# Shaping a nanobody interface against a phage-related protein

The target was a bacterial phage-related protein, or possibly a single domain of one. Its binding site combined β-strands, their adjoining loops and parts of nearby helices.

Target sequence: MKREVWHMIILSIQEYDGLSEFELFLNKVSGKLAASICKKFHAYTELNDIYSCNSLKILKPKIWGYKGTIYKLRVDCGKESARVLFVKMANDNIVLLHGFVKKTRKTPSKDAKIAMANLERLKNNVEVTELPLTKYSF

Starting nanobody sequence: EVQLLESGGGEVQPGGSLRLSCAASGFTFDRHPMHWYRQAPGKQREWVSTIRISGSAYYAESVKGRFTISRDNAKNTLYLQMSSLRAEDTAVYYCARIKSYPEDSIVWGQGTLVTVKP

Computed backbone of the complex, before any changes:
Amino acid sequence: MKREVWHMIILSIQEYDGLSEFELFLNKVSGKLAASICKKFHAYTELNDIYSCNSLKILKPKIWGYKGTIYKLRVDCGKESARVLFVKMANDNIVLLHGFVKKTRKTPSKDAKIAMANLERLKNNVEVTELPLTKYSF
Amino acid sequence: EVQLLESGGGEVQPGGSLRLSCAASGFTFDRHPMHWYRQAPGKQREWVSTIRISGSAYYAESVKGRFTISRDNAKNTLYLQMSSLRAEDTAVYYCARIKSYPEDSIVWGQGTLVTVKP
């Protein structure tokens, strides 16, 4: 079947009531950085293609010892830089696993382990909900 | 328990209109994008339309301009307004919520049959 005109949906892990896990991260970073992250994902949903982006890398499975493909997206906002770790669903939607503010060149072991643990939670059917991108992108 | 209950199907003449409803329960409806799919006899299920939590709507090319997806979060209800119906729109229509990774684990309703008479 040819590709449908389906806009990519950005999802976040929602195990408990209240804010989803990625929303909790967005509320802990500066407003400018949160807006930059959401603007970047909003742009990708309109283009329906995140994978041509120069800011995108893979958390290498052989190095980190997991099965799958975790993508790492760089988002810069002035002096601040964040990394967003996510996976692709078979229907081209994206689930955001973890975000962190970058303080070093290498992915910290703690943040890689959080993303891998969250991938396992997804494989065990933890609920996901849509990230409200426009809430952060006045 | 997640439940999706479609209604509003029936027989209609070409060029006619129908409005499908999907009553949702067992999850936080207003935090999920919602979808319509359809399956014609002997064919695979195909995507018809999607509505985001923002209300932004998307359509398969074959139905664009004729179908309108909408939602009422206060009533936990998804709608599909179908107009200018054609014989090729004959199918069982399914309300759907996408559940899990990595394969599409889709929660389906039981479906409602739409028949457009030749």

Residues are numbered sequentially along each chain, not by an antibody convention. All structures and changes in binding were computed, and none was measured in the laboratory.

In the starting model, all three of the nanobody's complementarity-determining regions (CDRs) met the target. CDR1 lay along the target strand carrying Thr129 and Glu130, CDR2 reached target His7, Met8 and Thr45, and CDR3 rested against the helix bearing Leu119, Leu122 and Lys123. Each round mutated the current lead, meaning the best design up to that point.

## The CDR2 and CDR3 contacts

Round 1 introduced Arg52→Met/Tyr101→Phe, which was predicted to impair binding severely. Binder Arg52 had formed hydrogen bonds to target Thr45 and the backbone of Met8, while binder Tyr101 had leaned on the helix. Methionine cannot donate such bonds, and phenylalanine lacks the tyrosine hydroxyl. The variant could not be placed reliably on the target, and the two effects could not be separated. The starting design remained the current lead.

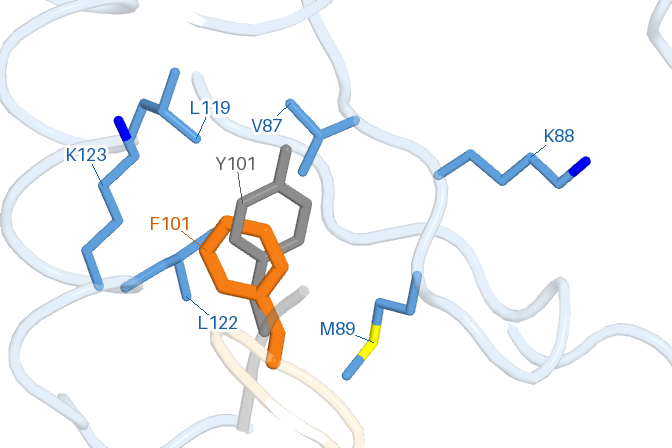
Tyr101→Phe is shown near target Leu119, Leu122 and Lys123, with the old side chain in gray, the new one in orange and target residues in blue. Here and below, any dashes link polar atoms that lie close in one sampled model; the discussion ignores those that don't recur across predictions.

Round 2 compared the current lead with an Ile106→Tyr variant, and the better predicted binder was the variant. The isoleucine in CDR3 had made no consistent contact, whereas the tyrosine formed a hydrogen bond to target Asn91. Its greater length and polar tip probably brought that loop within reach. Although framework Trp47 lost its contact with target Glu4, the mutation was carried forward.

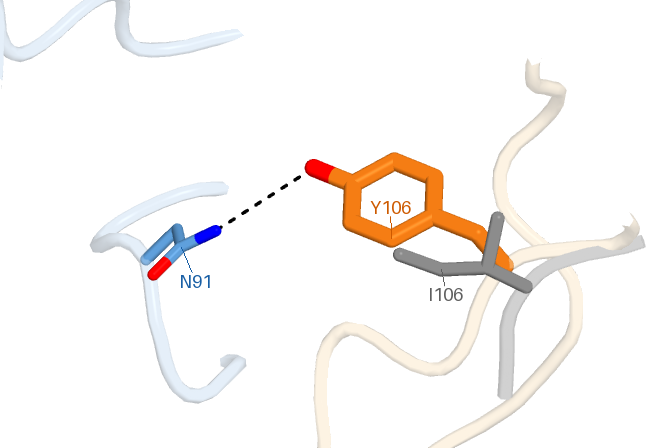
Ile106→Tyr is shown beside target Asn91.

## Around target Ile9 and Glu130

In round 3 the binder was altered by Pro33→Ala, and its predicted grip tightened. The proline in CDR1 had rested against target Ile9 and Glu130. Alanine kept the Ile9 contact and added a hydrogen bond from its backbone to Glu130. Proline has no backbone amide hydrogen to donate, which offers a likely explanation.

Elsewhere, binder Arg97 gained a salt bridge to target Glu127 and binder Ile98 met target Ile9 and Asn93, while binder Asp104 parted from target Ala90. Ala33 joined Tyr106 in the current lead.

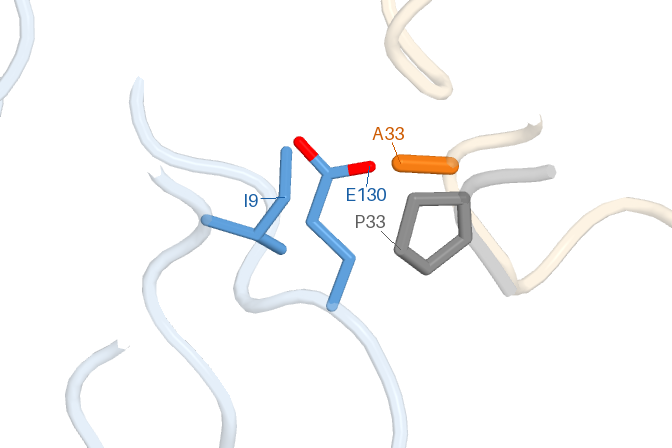
Pro33→Ala is shown with target Ile9 and Glu130.

Round 4 tested Ala33→Met/Tyr58→Leu/Tyr106→Asn, a combination predicted to weaken binding greatly. In the current lead, binder Ala33 sat against target Ile9, Tyr58 was hydrogen-bonded to target Glu46, and Tyr106 touched target Asn91. Methionine may have been too bulky for position 33, but with both tyrosines also replaced and no dependable model of the complex, that remained a conjecture. The variant was set aside.

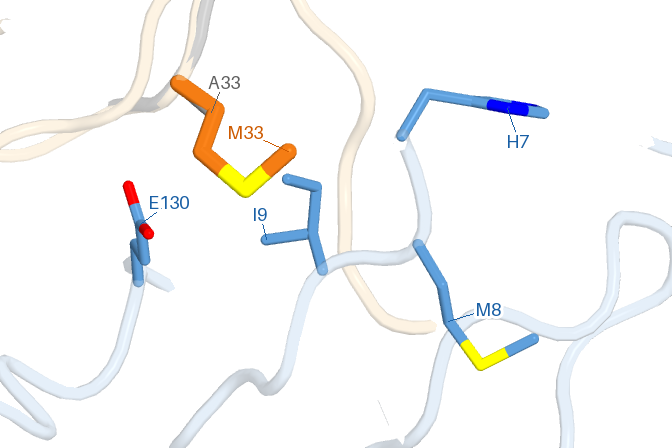
Ala33→Met is shown near target His7, Met8, Ile9 and Glu130, with the variant superimposed on the earlier design's pose.

## Across the CDR loops

Round 5 set Ile53→Gly/Ser100→Gly/Tyr101→Phe against the current lead, and the prediction favored the lead by a wide margin. Binder Gly53 retained the backbone hydrogen bond to target Glu130 but lost the isoleucine's packing against Glu130 and Pro132. Position 100 only grazed the target before and after, and Phe101 kept the tyrosine's contacts with target Val87, Leu119, Leu122 and Lys123.

Lost packing and the flexibility of two glycines were plausible causes, although a cost from Phe101 could not be excluded. A new salt bridge from binder Arg31 to target Glu23 did not compensate, and the mutations were dropped.

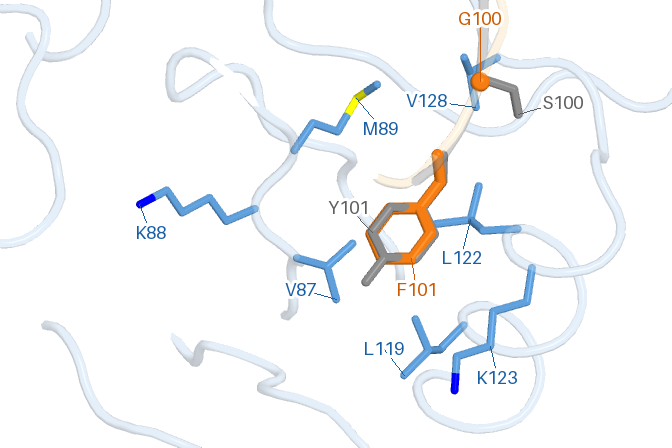
Ser100→Gly/Tyr101→Phe is shown among target Val87, Met89, Leu119, Leu122, Lys123 and Val128.

In round 6 the binder received Arg31→Ser/Ser105→Ala, and its modelled hold loosened. Binder Arg31 had hydrogen-bonded to target Gln14 and the backbone of Gly18. Serine, presumably too short, lost those bonds while keeping the Thr129 contact and the backbone pairing with Glu130. Ala105 gave up a hydrogen bond to target Asn91, and binder Trp47 no longer touched target His7. Either mutation could have contributed, and neither was kept.

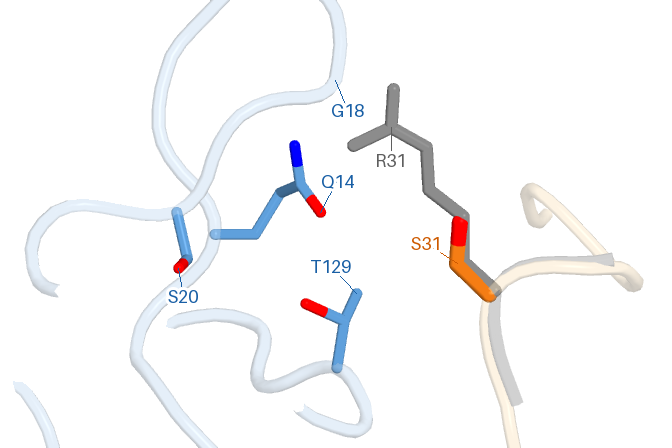
Arg31→Ser is shown with target Gln14, Gly18, Ser20 and Thr129.

Round 7 examined Thr50→Ser/Arg52→Trp, which sharply reduced predicted binding. Binder Thr50 had touched target His7, and Arg52 had bonded to the target's Met8 backbone while lying against Ile9, Thr45 and Glu130. Serine removed a methyl group, and a rigid indole was probably a poor substitute for the slender, flexible arginine. No trustworthy bound arrangement emerged to confirm this, and the current lead stood.

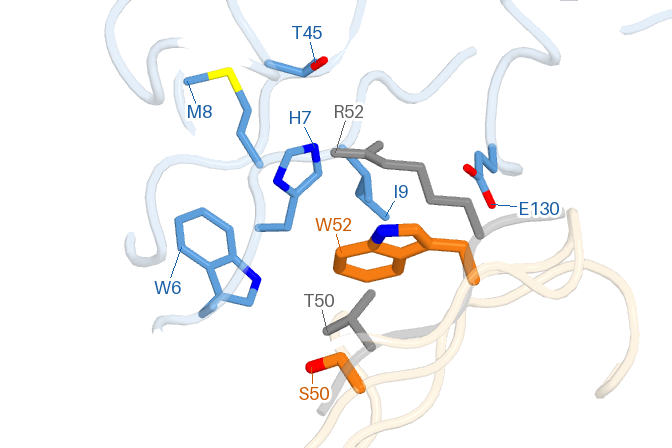
Thr50→Ser/Arg52→Trp is shown near target His7, Met8, Ile9, Thr45 and Glu130.

Round 8 weighed Arg31→Tyr/Arg97→His/Tyr101→Glu against the current lead. Of the two, the lead was by far the better predicted binder and was retained. The mutations removed the arginine that bonded to target Gln14 and Gly18 and the arginine that paired with target Glu127. They also put a carboxylate where a ring had met target Val87, Leu119 and Leu122. Burying a charge among such residues is usually costly, but the variant's placement was too uncertain to single out a cause.

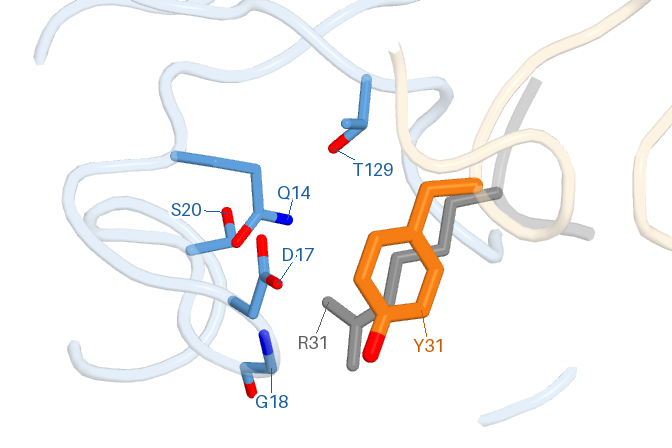
Arg31→Tyr is shown with target Gln14, Asp17, Gly18, Ser20 and Thr129.

In round 9 the binder was changed by Tyr58→Val/Tyr59→Phe/Tyr101→Trp, and its predicted grip strengthened. Binder Trp101 kept the tyrosine's contacts, reached target Met89 and formed a hydrogen bond to the backbone of target Lys88. An indole offers both a broad nonpolar face and an NH donor, which appeared to suit this space between strand and helix. Val58 exchanged the bond to target Glu46 for contact with His7, while position 59 had no lasting contact in either form.

Nearby, binder Arg31 traded target Gln14 for a salt bridge with Glu23, and binder His32 switched from Glu127 to Gln14. Binder Lys99 met target Glu127, and Ile98 left target Ile9. Trp101 was the likeliest contributor, though it was not tested alone. All three mutations were carried forward.

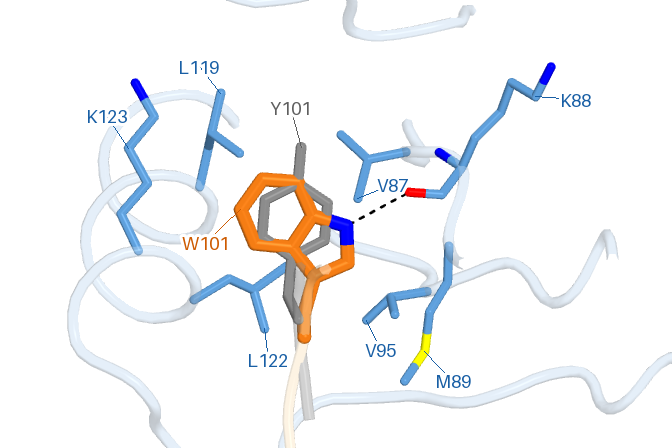
Tyr101→Trp is shown among target Val87, Lys88, Met89, Val95, Leu119, Leu122 and Lys123.

## The surface facing target Met8 and Ile9

Round 10 made the single mutation Arg52→Lys, which left predicted binding about the same. Lysine preserved the hydrogen bond to the target's Met8 backbone but lost contact with Ile9. Taken with the methionine and tryptophan variants, this suggested that a flexible, positively charged donor suited the position, although both of those variants carried a second mutation. Arg52 stayed.

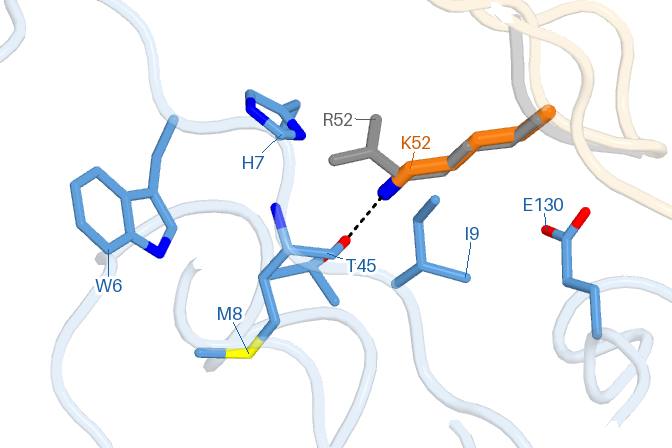
Arg52→Lys is shown near target Met8, Ile9, Thr45 and Glu130.

Round 11 compared His35→Phe with the current lead, and neither was clearly the better predicted binder. Both rings merely brushed target Ile9, so their difference in polarity probably mattered little. Binder Arg52 gained contact with target Glu130, while binder Ile98 lost contact with target Met89. His35 was retained.

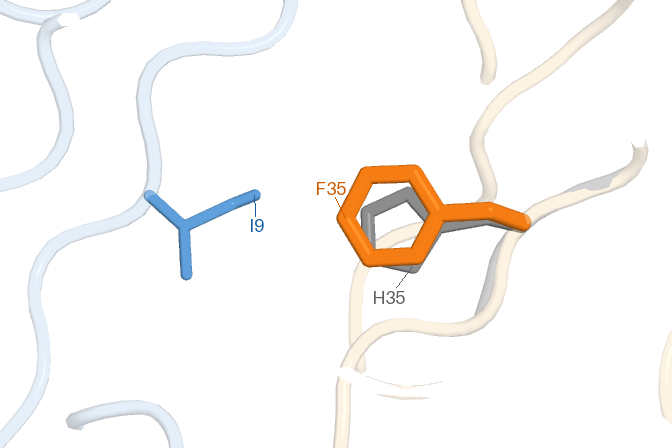
His35→Phe is shown beside target Ile9.

## Along the target from Leu122 to Glu130

In round 12 the binder was altered by Arg97→Tyr/Pro102→Asn, and its computed hold grew firmer. Binder Pro102 had shared a backbone hydrogen bond with target Ala90. Asn102 instead lay against target Lys123 and bonded to Asn125 and the backbones of Leu122 and Lys123, a natural role for an amide at the end of a helix.

Tyr97 made no persistent contact, but binder Lys99 took over the salt bridge to target Glu127. Binder His32 lost its bond to target Gln14. Both mutations entered the current lead, with their separate contributions unresolved.

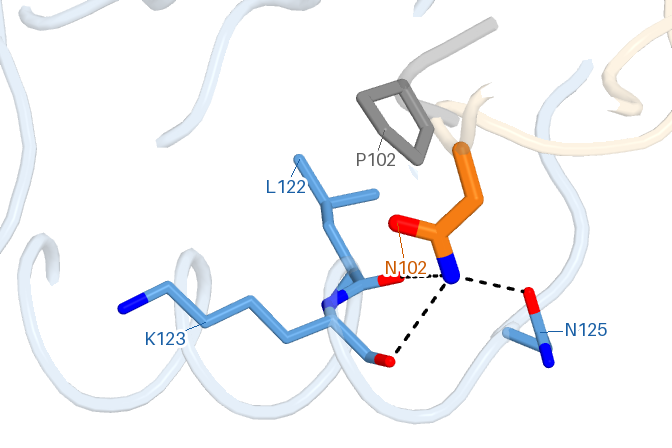
Pro102→Asn is shown with target Leu122, Lys123 and Asn125.

Round 13 tried Arg31→Ile/His32→Asp, which was predicted to damage binding heavily. Binder Arg31 had engaged target Glu23 and the Gly18 backbone, and both original residues had touched target Thr129. Isoleucine could supply neither polar interaction, and aspartate brought negative charge toward target Glu23, Glu127 and Glu130. Charge mismatch was a reasonable inference, though no reliable complex was obtained. The current lead was unchanged.

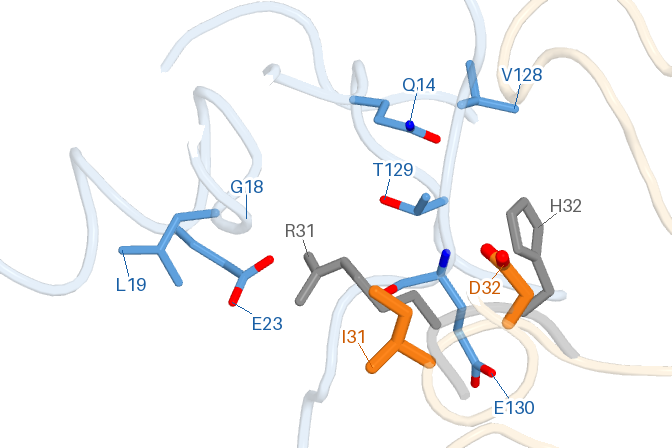
Arg31→Ile/His32→Asp is shown near target Gln14, Gly18, Glu23, Thr129 and Glu130, with the variant superimposed on the earlier design's pose.

Round 14 matched Asn102→Gly against the current lead, and the two were predicted to bind about equally. Glycine lost the contacts with target Leu122, Lys123 and Asn125, so those hydrogen bonds apparently added little on balance. The gain in round 12 may instead have come from removing proline or from the mutation at position 97. Asn102 was kept.

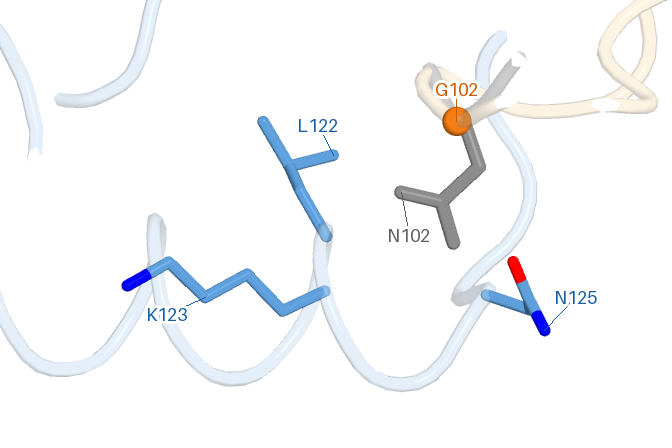
Asn102→Gly is shown with target Leu122, Lys123 and Asn125.

## Near target His7 and Glu46

In round 15 the binder received Val58→Tyr, and its predicted grip stayed much as it was. The restored tyrosine touched target His7 and hydrogen-bonded to Glu46, while binder Arg52 regained its bond and packing with target Thr45. The contacts did not explain why these additions brought no benefit. The result did suggest that Val58 had contributed little in round 9, but it remained in the current lead.

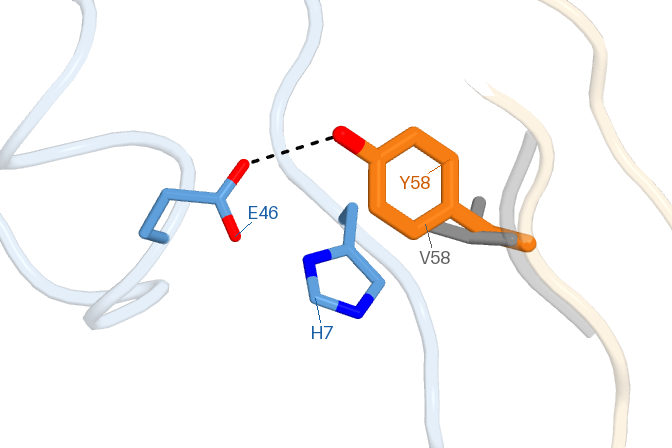
Val58→Tyr is shown with target His7 and Glu46.

## The whole interface

The best design was the one from round 12, which was predicted to bind far better than the starting nanobody. It carried Pro33→Ala/Tyr58→Val/Tyr59→Phe/Arg97→Tyr/Tyr101→Trp/Pro102→Asn/Ile106→Tyr, and its interface was modelled with confidence.

Final nanobody sequence: EVQLLESGGGEVQPGGSLRLSCAASGFTFDRHAMHWYRQAPGKQREWVSTIRISGSAVFAESVKGRFTISRDNAKNTLYLQMSSLRAEDTAVYYCAYIKSWNEDSYVWGQGTLVTVKP

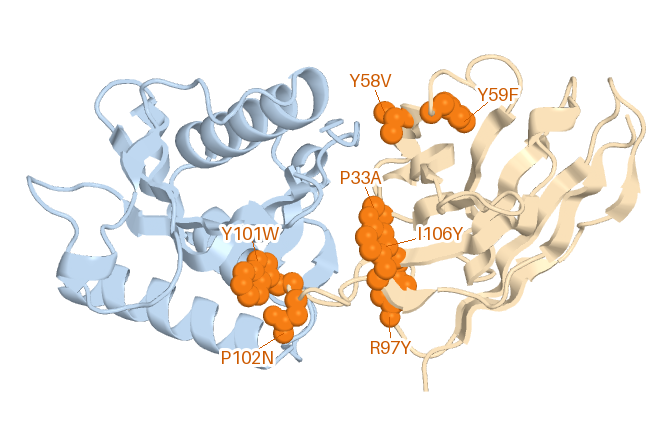
The final complex is shown with the target in pale blue, the binder in pale orange and the side chains that differ from the start as orange spheres.

For this target, the predictions favored a binder whose backbone bonded to the strand from Val128 to Glu130, through binder positions 31, 33, 53 and 99. Alanine served better than proline at 33, and isoleucine at 53 supplied packing against target Pro132. Around this core, the preferred designs carried long, positive side chains: Arg31 toward target Gly18 and Glu23, Lys99 toward Glu127, and arginine or lysine at 52 toward the Met8 backbone.

In CDR3, the predictions favored designs with a large aromatic residue at 101, with tryptophan in the best of them spanning target Val87, Met89, Leu119 and Leu122. Tyrosine was preferred to isoleucine at 106, although its Asn91 contact did not feature in the final interface. Binder positions 35, 58 and 102 tolerated the single mutations tried.

The features to avoid were less certain, because each appeared alongside other mutations. The predictions disfavored variants that lost Arg31, placed an acid at 32 or 101, put methionine at 33, carried a hydrophobic residue at 52, or had glycines at both 53 and 100.